Side-chain substitutions in a minibinder directed at RatA

The site considered here on the ribosome association toxin RatA, from a Bdellovibrionales bacterium, is largely aromatic and aliphatic. Phenylalanine, leucine and valine on a helical segment lie beside a glycine loop flanked by tyrosines. A binder must cover this uneven, mostly nonpolar surface with little help from charge pairing.

The target sequence, which may be one domain of the protein, is: MAIQIGIHYQKELESPLSAPQTMDFFWDFERSLFPHFPGLKASENLGNDRYHWIFSPLSYGGYNIQIEFQTQFLREQNRIVVSSVPGVGFTTLDGAWSFYPAGGSTQVGFDFQIKGELALPFFLKGVVAPAAEKELFKLFSQYINNVEKAIQS

The 64-residue starting binder is: SRRLSAEERIALIRFYHEEMKEFWPRQRDSPGAEEILRIGRREIRRLARGLDAATLAEVARILQ

The predicted pose of the binder on its target:
């Protein structure tokens, strides 16, 4: 009684800031990350660079779908790495932001693997999984568009 | 995603059918319940597409 979904999301954008300044912006998750995901109801700072993500519930055919998960962040010399913390929900987000100096600006790479299970009857998989994966791509595209605008203001 | 064998497709058709049989009595008054059942029937037809006549006879027996 579950539908498994997953996407691999890759994108690049250009930041007008230097690489260290761009990394500082992206490391400030309360400013640069959580406000830019449509449908995110809450984010909870758990300390030690860990966060709990809570999305607004979704309804489909009388089923309620609650999406929540936890992530751990690690700052490296030229990357910010996100890893899923097990034990909360059925969604994982793993990947990295990569920062490449480009003169006075910075090329930012996004490389994310998202996996999830939807609590829906399996016979819906052929319709629901492609639609859900399309919405997930759209969600991350919206995040990228929003954060691109934010870093330029 | 590899191709499914005829045996794997029959197993999925049986599983979908049983799931749909449990779904309808519990959810018939829920918004979108008829559309969900229609999707289930469509998915069964897709799994049955291209099966030989002997296998389709088995599918027909399952769906009774």

At the start, helix 1 of the binder sets F15, Y16, E19 and M20 around target F122 and F123, with F23 and Q27 against target Y63. From helix 2, I36 meets target Y60, G61, F123 and L124, and I39 meets target L124 and V127. Target residues are always labelled as such, and all others belong to the binder. Each step is compared with the reference, meaning the best design up to that point. All structures and effects described here are computational predictions, and none has been checked in the laboratory.

Step 1. The swap R49E is computed to be neutral. Neither arginine nor glutamate at this loop position keeps a lasting contact with the target, which probably explains why reversing the charge matters so little. The starting design remains the reference.

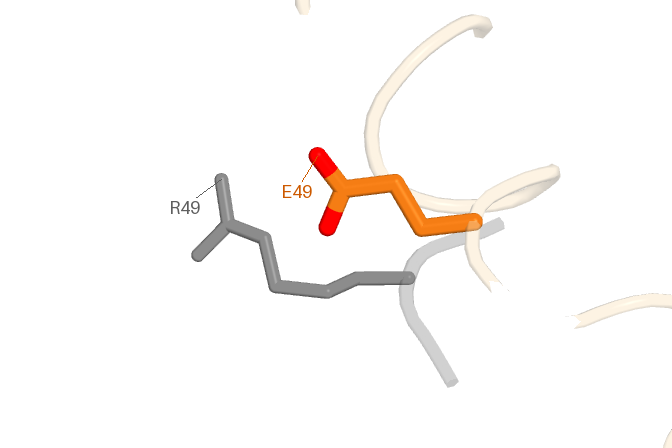
The R49E swap, with the old side chain gray and the new one orange; target residues, blue in the close-ups, are too distant to appear here. The close-ups each come from a single predicted structure, whose polar contacts are dashed; the discussion ignores those that don't recur across predictions.

Step 2. Together, Y16W and E43L are computed to be strongly unfavorable. Y16 on helix 1 rests against target F122 and F123, while E43 on helix 2 only grazes target F123. The variant cannot be placed reliably on the target, so its contacts are unknown. The larger indole may not fit where the tyrosine does, but the two effects cannot be separated, and neither swap is kept.

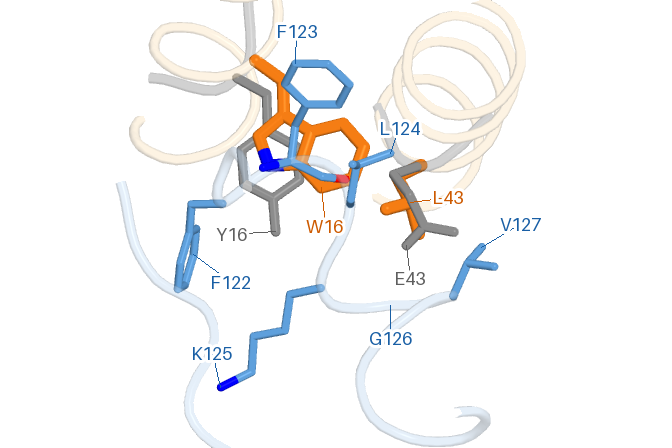
Y16W and E43L, with the variant laid onto the reference pose beside target F122, F123, L124, K125, G126 and V127.

Step 3. For L12M with G40L, the computed effect is highly unfavorable. L12 on helix 1 lies at the fringe of target F122, and G40 on helix 2 at the fringe of target F123. No dependable binding mode emerges, and the pair is dropped. A glycine that scarcely touches the target may still be leaving room for it, so leucine could crowd target F123, although L12M may also contribute.

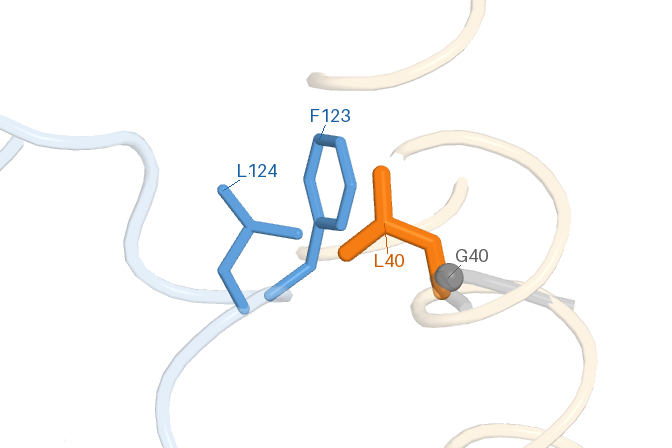
G40L near target F123 and L124, with the variant superimposed on the reference pose.

Step 4. Combining F15I and Y16M is computed to be very unfavorable. In the reference, these neighboring rings on helix 1 both lie against target F122, and Y16 also reaches target F123. The variant has no well-defined position and is discarded. Both replacements are hydrophobic, which suggests that nonpolar character alone is insufficient here and that shape or aromaticity matters at one position at least.

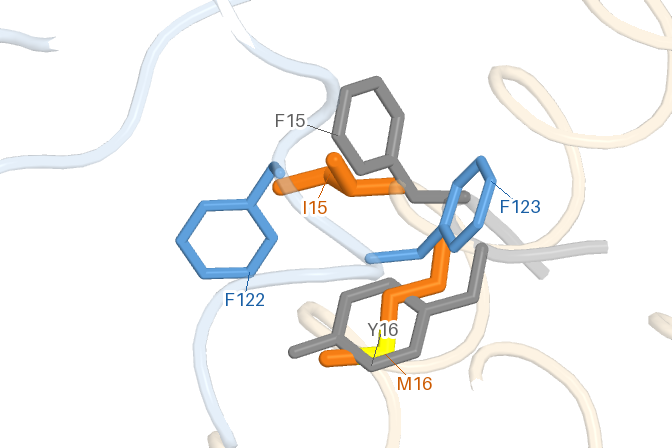
F15I and Y16M beside target F122 and F123.

Step 5. The pair P31I and E43Q is computed to be unfavorable. P31, in a binder loop, brushes target G61 and G62, and E43 is similarly marginal to target F123. The variant's placement is uncertain, and such faint contacts do not explain the loss. Removing the proline might loosen the loop between the helices. The reference is unchanged.

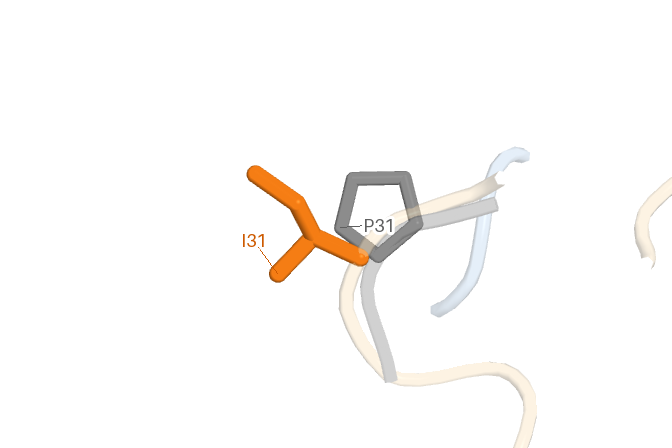
The P31I swap, with no target residue near enough to be drawn.

Step 6. F15L makes no appreciable computed difference. Leucine sits against target F122 as the phenylalanine does, so this helix 1 position appears not to require an aromatic ring when a suitably shaped nonpolar group is supplied. With no gain, the swap is not carried forward.

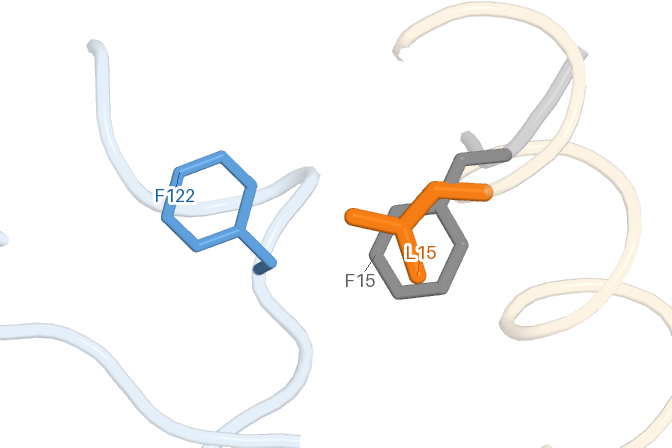
F15L next to target F122.

Step 7. With S30Q, the computed outcome is essentially unchanged. The loop serine only skims target G61 and G62, whereas the longer glutamine settles against target G62. The benefit of that contact may be too small to outweigh the cost of ordering a flexible polar side chain. The reference retains S30.

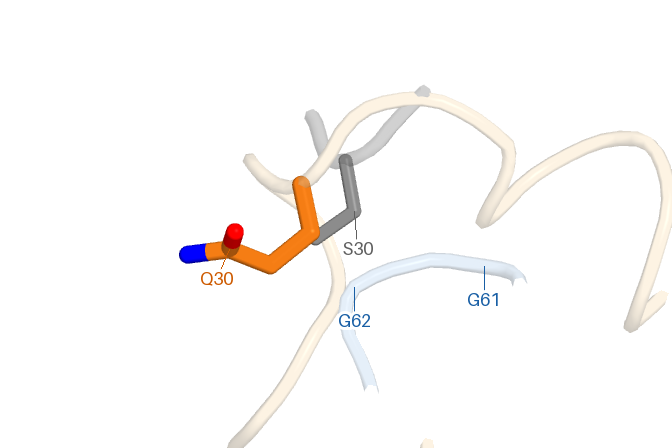
S30Q alongside target G61 and G62.

Step 8. Introducing M20F with E43L is computed to be strongly unfavorable. M20 on helix 1 presses on target F123, the ring that E43 approaches from helix 2. The variant yields no trustworthy complex and is set aside. A rigid phenyl group may fit poorly where methionine can bend, but E43L is also present in step 2 and could contribute to both losses.

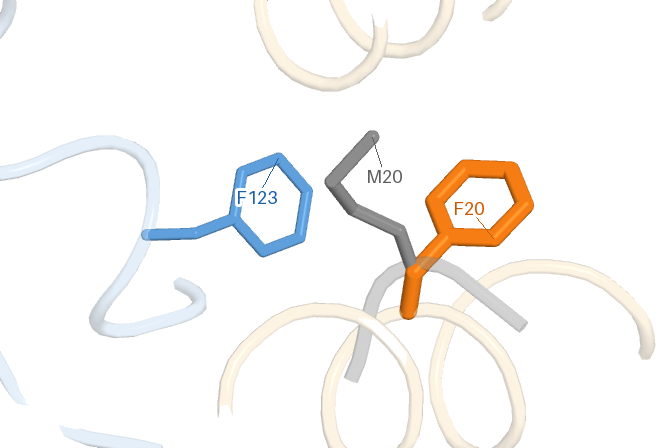
M20F beside target F123.

Step 9. The double swap F15K and I36K is computed to be severely unfavorable. F15 covers target F122, while I36 on helix 2 bridges the site, from target Y60 and G61 to target F123 and L124. No reliable arrangement is found for the variant, plausibly because charged amines would have to shed water against nonpolar surfaces. Neither lysine is kept.

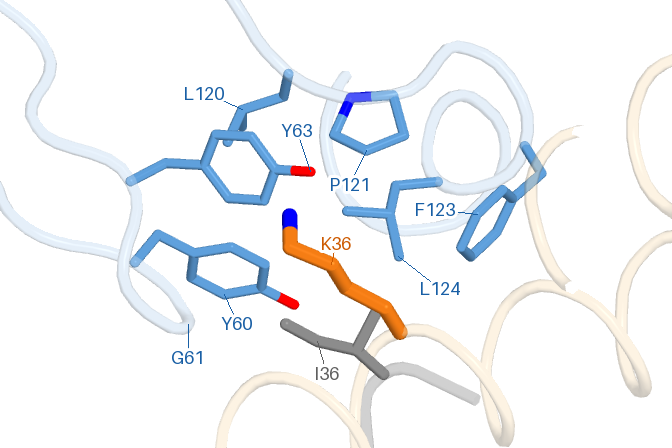
I36K among target Y60, G61, Y63, L120, P121, F123 and L124, with the variant laid onto the reference pose.

Step 10. On its own, F15K is computed to be unfavorable. The reference contact with target F122 gives way to an uncertain placement, and the swap is rejected. Since leucine is tolerated here, the likely difficulty is lysine's charge or flexibility. The loss is smaller than in step 9, implying that I36K adds a penalty there.

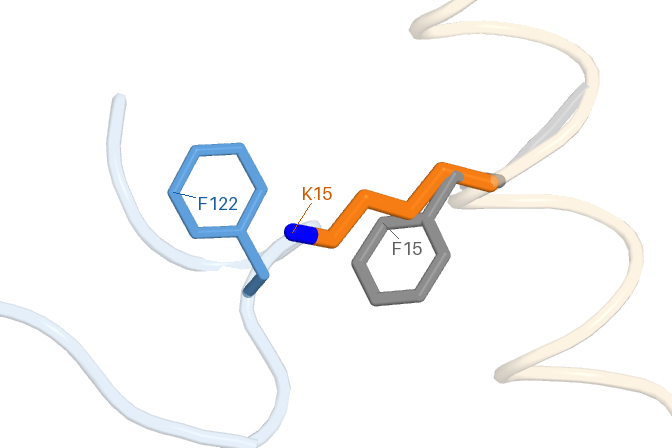
F15K next to target F122.

Step 11. F23Q and I39L jointly have a very unfavorable computed effect. F23 on helix 1 leans on target Y63, and I39 on helix 2 on target L124 and V127. Glutamine brings a polar amide to a nonpolar contact, and leucine moves a branch point within an aliphatic one. Either could be responsible, and the variant is too poorly positioned to tell. Both are dropped.

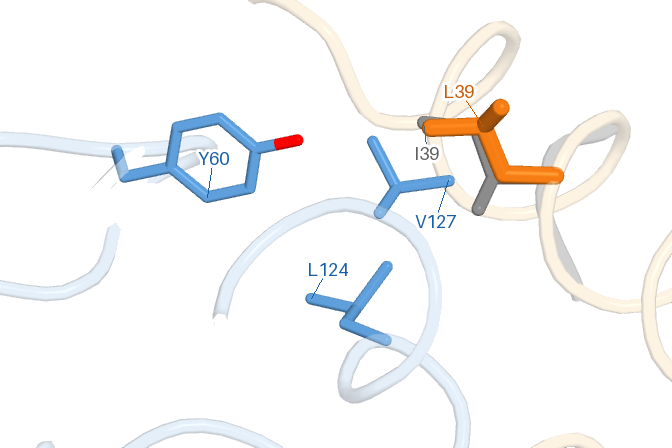
I39L near target Y60, L124 and V127, with the variant overlaid on the reference pose.

Step 12. When E19Y accompanies F23N, the result is computed to be highly unfavorable. E19 on helix 1 lies along target P121, F122 and F123 and hydrogen-bonds to the backbone of target F122 and F123. A carboxylate suits the exposed amide groups at the start of a helix, a role that tyrosine is unlikely to reproduce. Asparagine also makes position 23 polar, so the cause remains ambiguous. The variant lacks a credible binding geometry, and the reference stands.

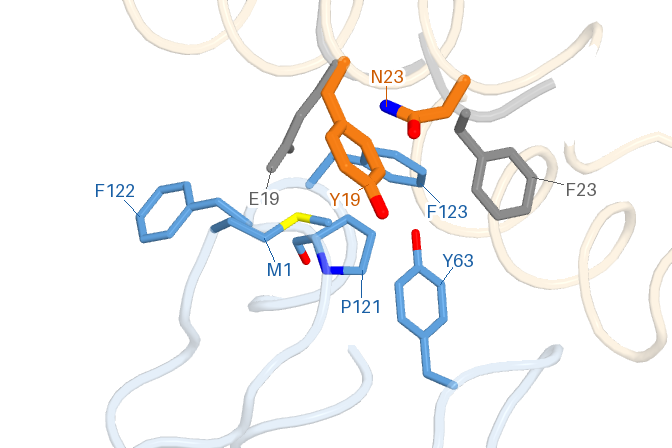
E19Y and F23N, with the variant laid onto the reference pose near target M1, Y63, P121, F122 and F123.

Step 13. The pair P25A and Q27F is computed to be strongly favorable. On helix 1, Q27 touches target Y63, and F27 keeps that contact while extending over target G62. A flat ring is well suited to a tyrosine and the exposed backbone of a glycine. Position 25 has no persistent target contact before or after, but replacing proline with alanine may regularize the helix. The gain cannot be assigned to either swap alone, and both enter the new reference.

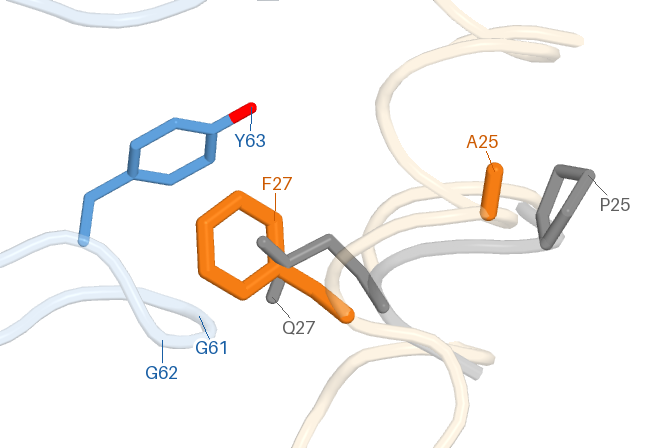
P25A and Q27F, shown with target G61, G62 and Y63.

Step 14. Adding I39F and R42A, both on helix 2, is computed to be strongly unfavorable. F39 retains the isoleucine's contacts with target L124 and V127 and also reaches target F123, while A42 gives up the arginine's glancing contact with target V127. These contacts do not account for so large a loss. The ring may be too bulky, or the arginine may matter in some other way. Neither swap is retained.

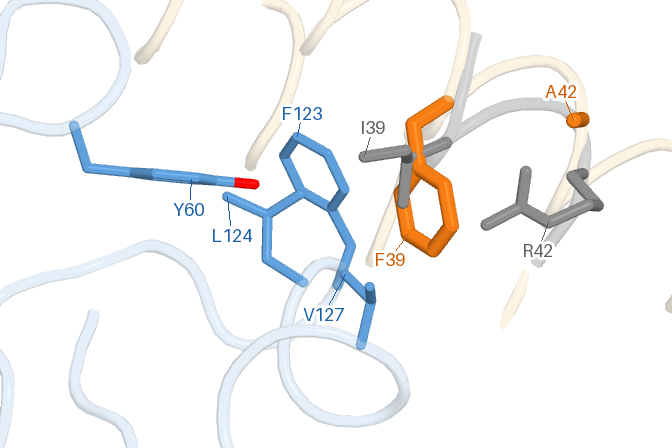
I39F and R42A with target Y60, F123, L124 and V127.

Step 15. For F27Y with E43L, the computed outcome is unfavorable. The binder shifts on the target. Y27 stays on target Y63 but leaves target G62, meeting target M1 and L120 and hydrogen-bonding to the backbone of target A119. L43 now rests on target F123, and E19 and E22 reach target M1, the latter with a hydrogen bond to its backbone. However, packing is lost between Y16 and target F122, E19 and target F123, and I36 and target Y60. The new contacts apparently fail to repay those central losses, so the step 13 design remains the reference.

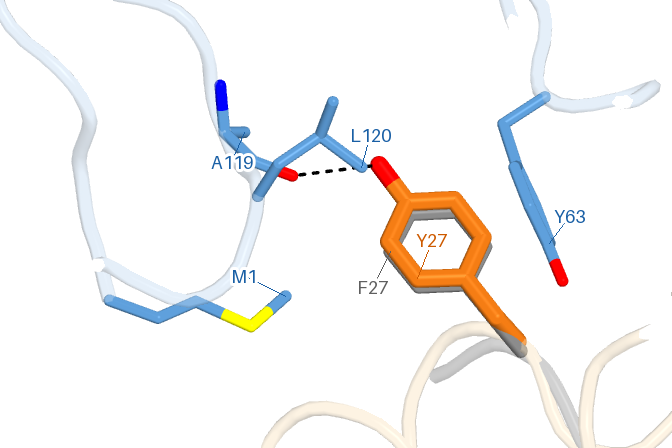
F27Y near target M1, Y63, A119 and L120, with the old binder laid onto the new pose.

Step 16. The swap F23V is computed to be favorable. On helix 1, F23 lies against target Y63, whereas V23 contacts target F123. Elsewhere, I36 gains target Y63 and E22 gains target M1. The smaller side chain may let the surfaces close together while remaining nonpolar, unlike the glutamine and asparagine tried in paired swaps. This variant becomes the reference.

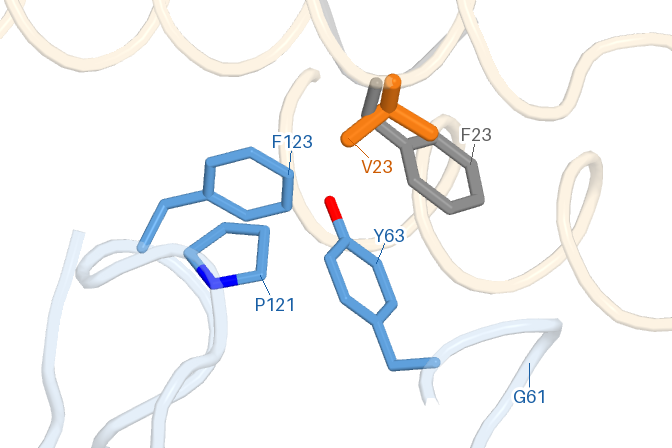
F23V with target G61, Y63, P121 and F123.

The best design overall carries P25A, Q27F and F23V. It is computed to be far more favorable than the start, and its interface is predicted with confidence.

Its sequence is: SRRLSAEERIALIRFYHEEMKEVWARFRDSPGAEEILRIGRREIRRLARGLDAATLAEVARILQ

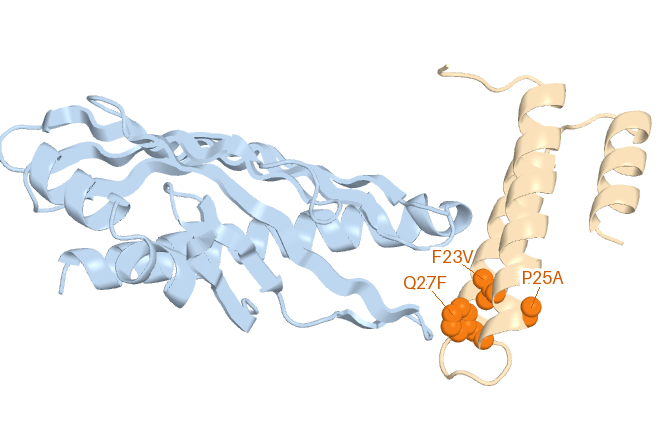
The whole final complex, with the target pale blue, the binder pale orange and the side chains that differ from the start as orange spheres.

The predictions favor a binder that surrounds target F122 and F123 with closely fitted, mostly nonpolar side chains. These are phenylalanine or leucine at position 15, tyrosine at 16, methionine at 20 and, at least alongside A25 and F27, a compact valine at 23. Glutamate at 19 supplies hydrogen bonds to the target backbone. On helix 2, isoleucine at 36 links the target's tyrosines to its helical patch, and isoleucine at 39 covers target L124 and V127. Phenylalanine at 27, over target G62 and Y63, is favored together with alanine at 25.

The predictions disfavor lysine at 15 and, by inference, at 36. Evidence from paired swaps, which is less certain, also argues against extra bulk at 16, 20, 39 or 40, polar residues at 23, loss of the carboxylate at 19, and changes that gain peripheral contacts at the expense of the packing around target F122 and F123.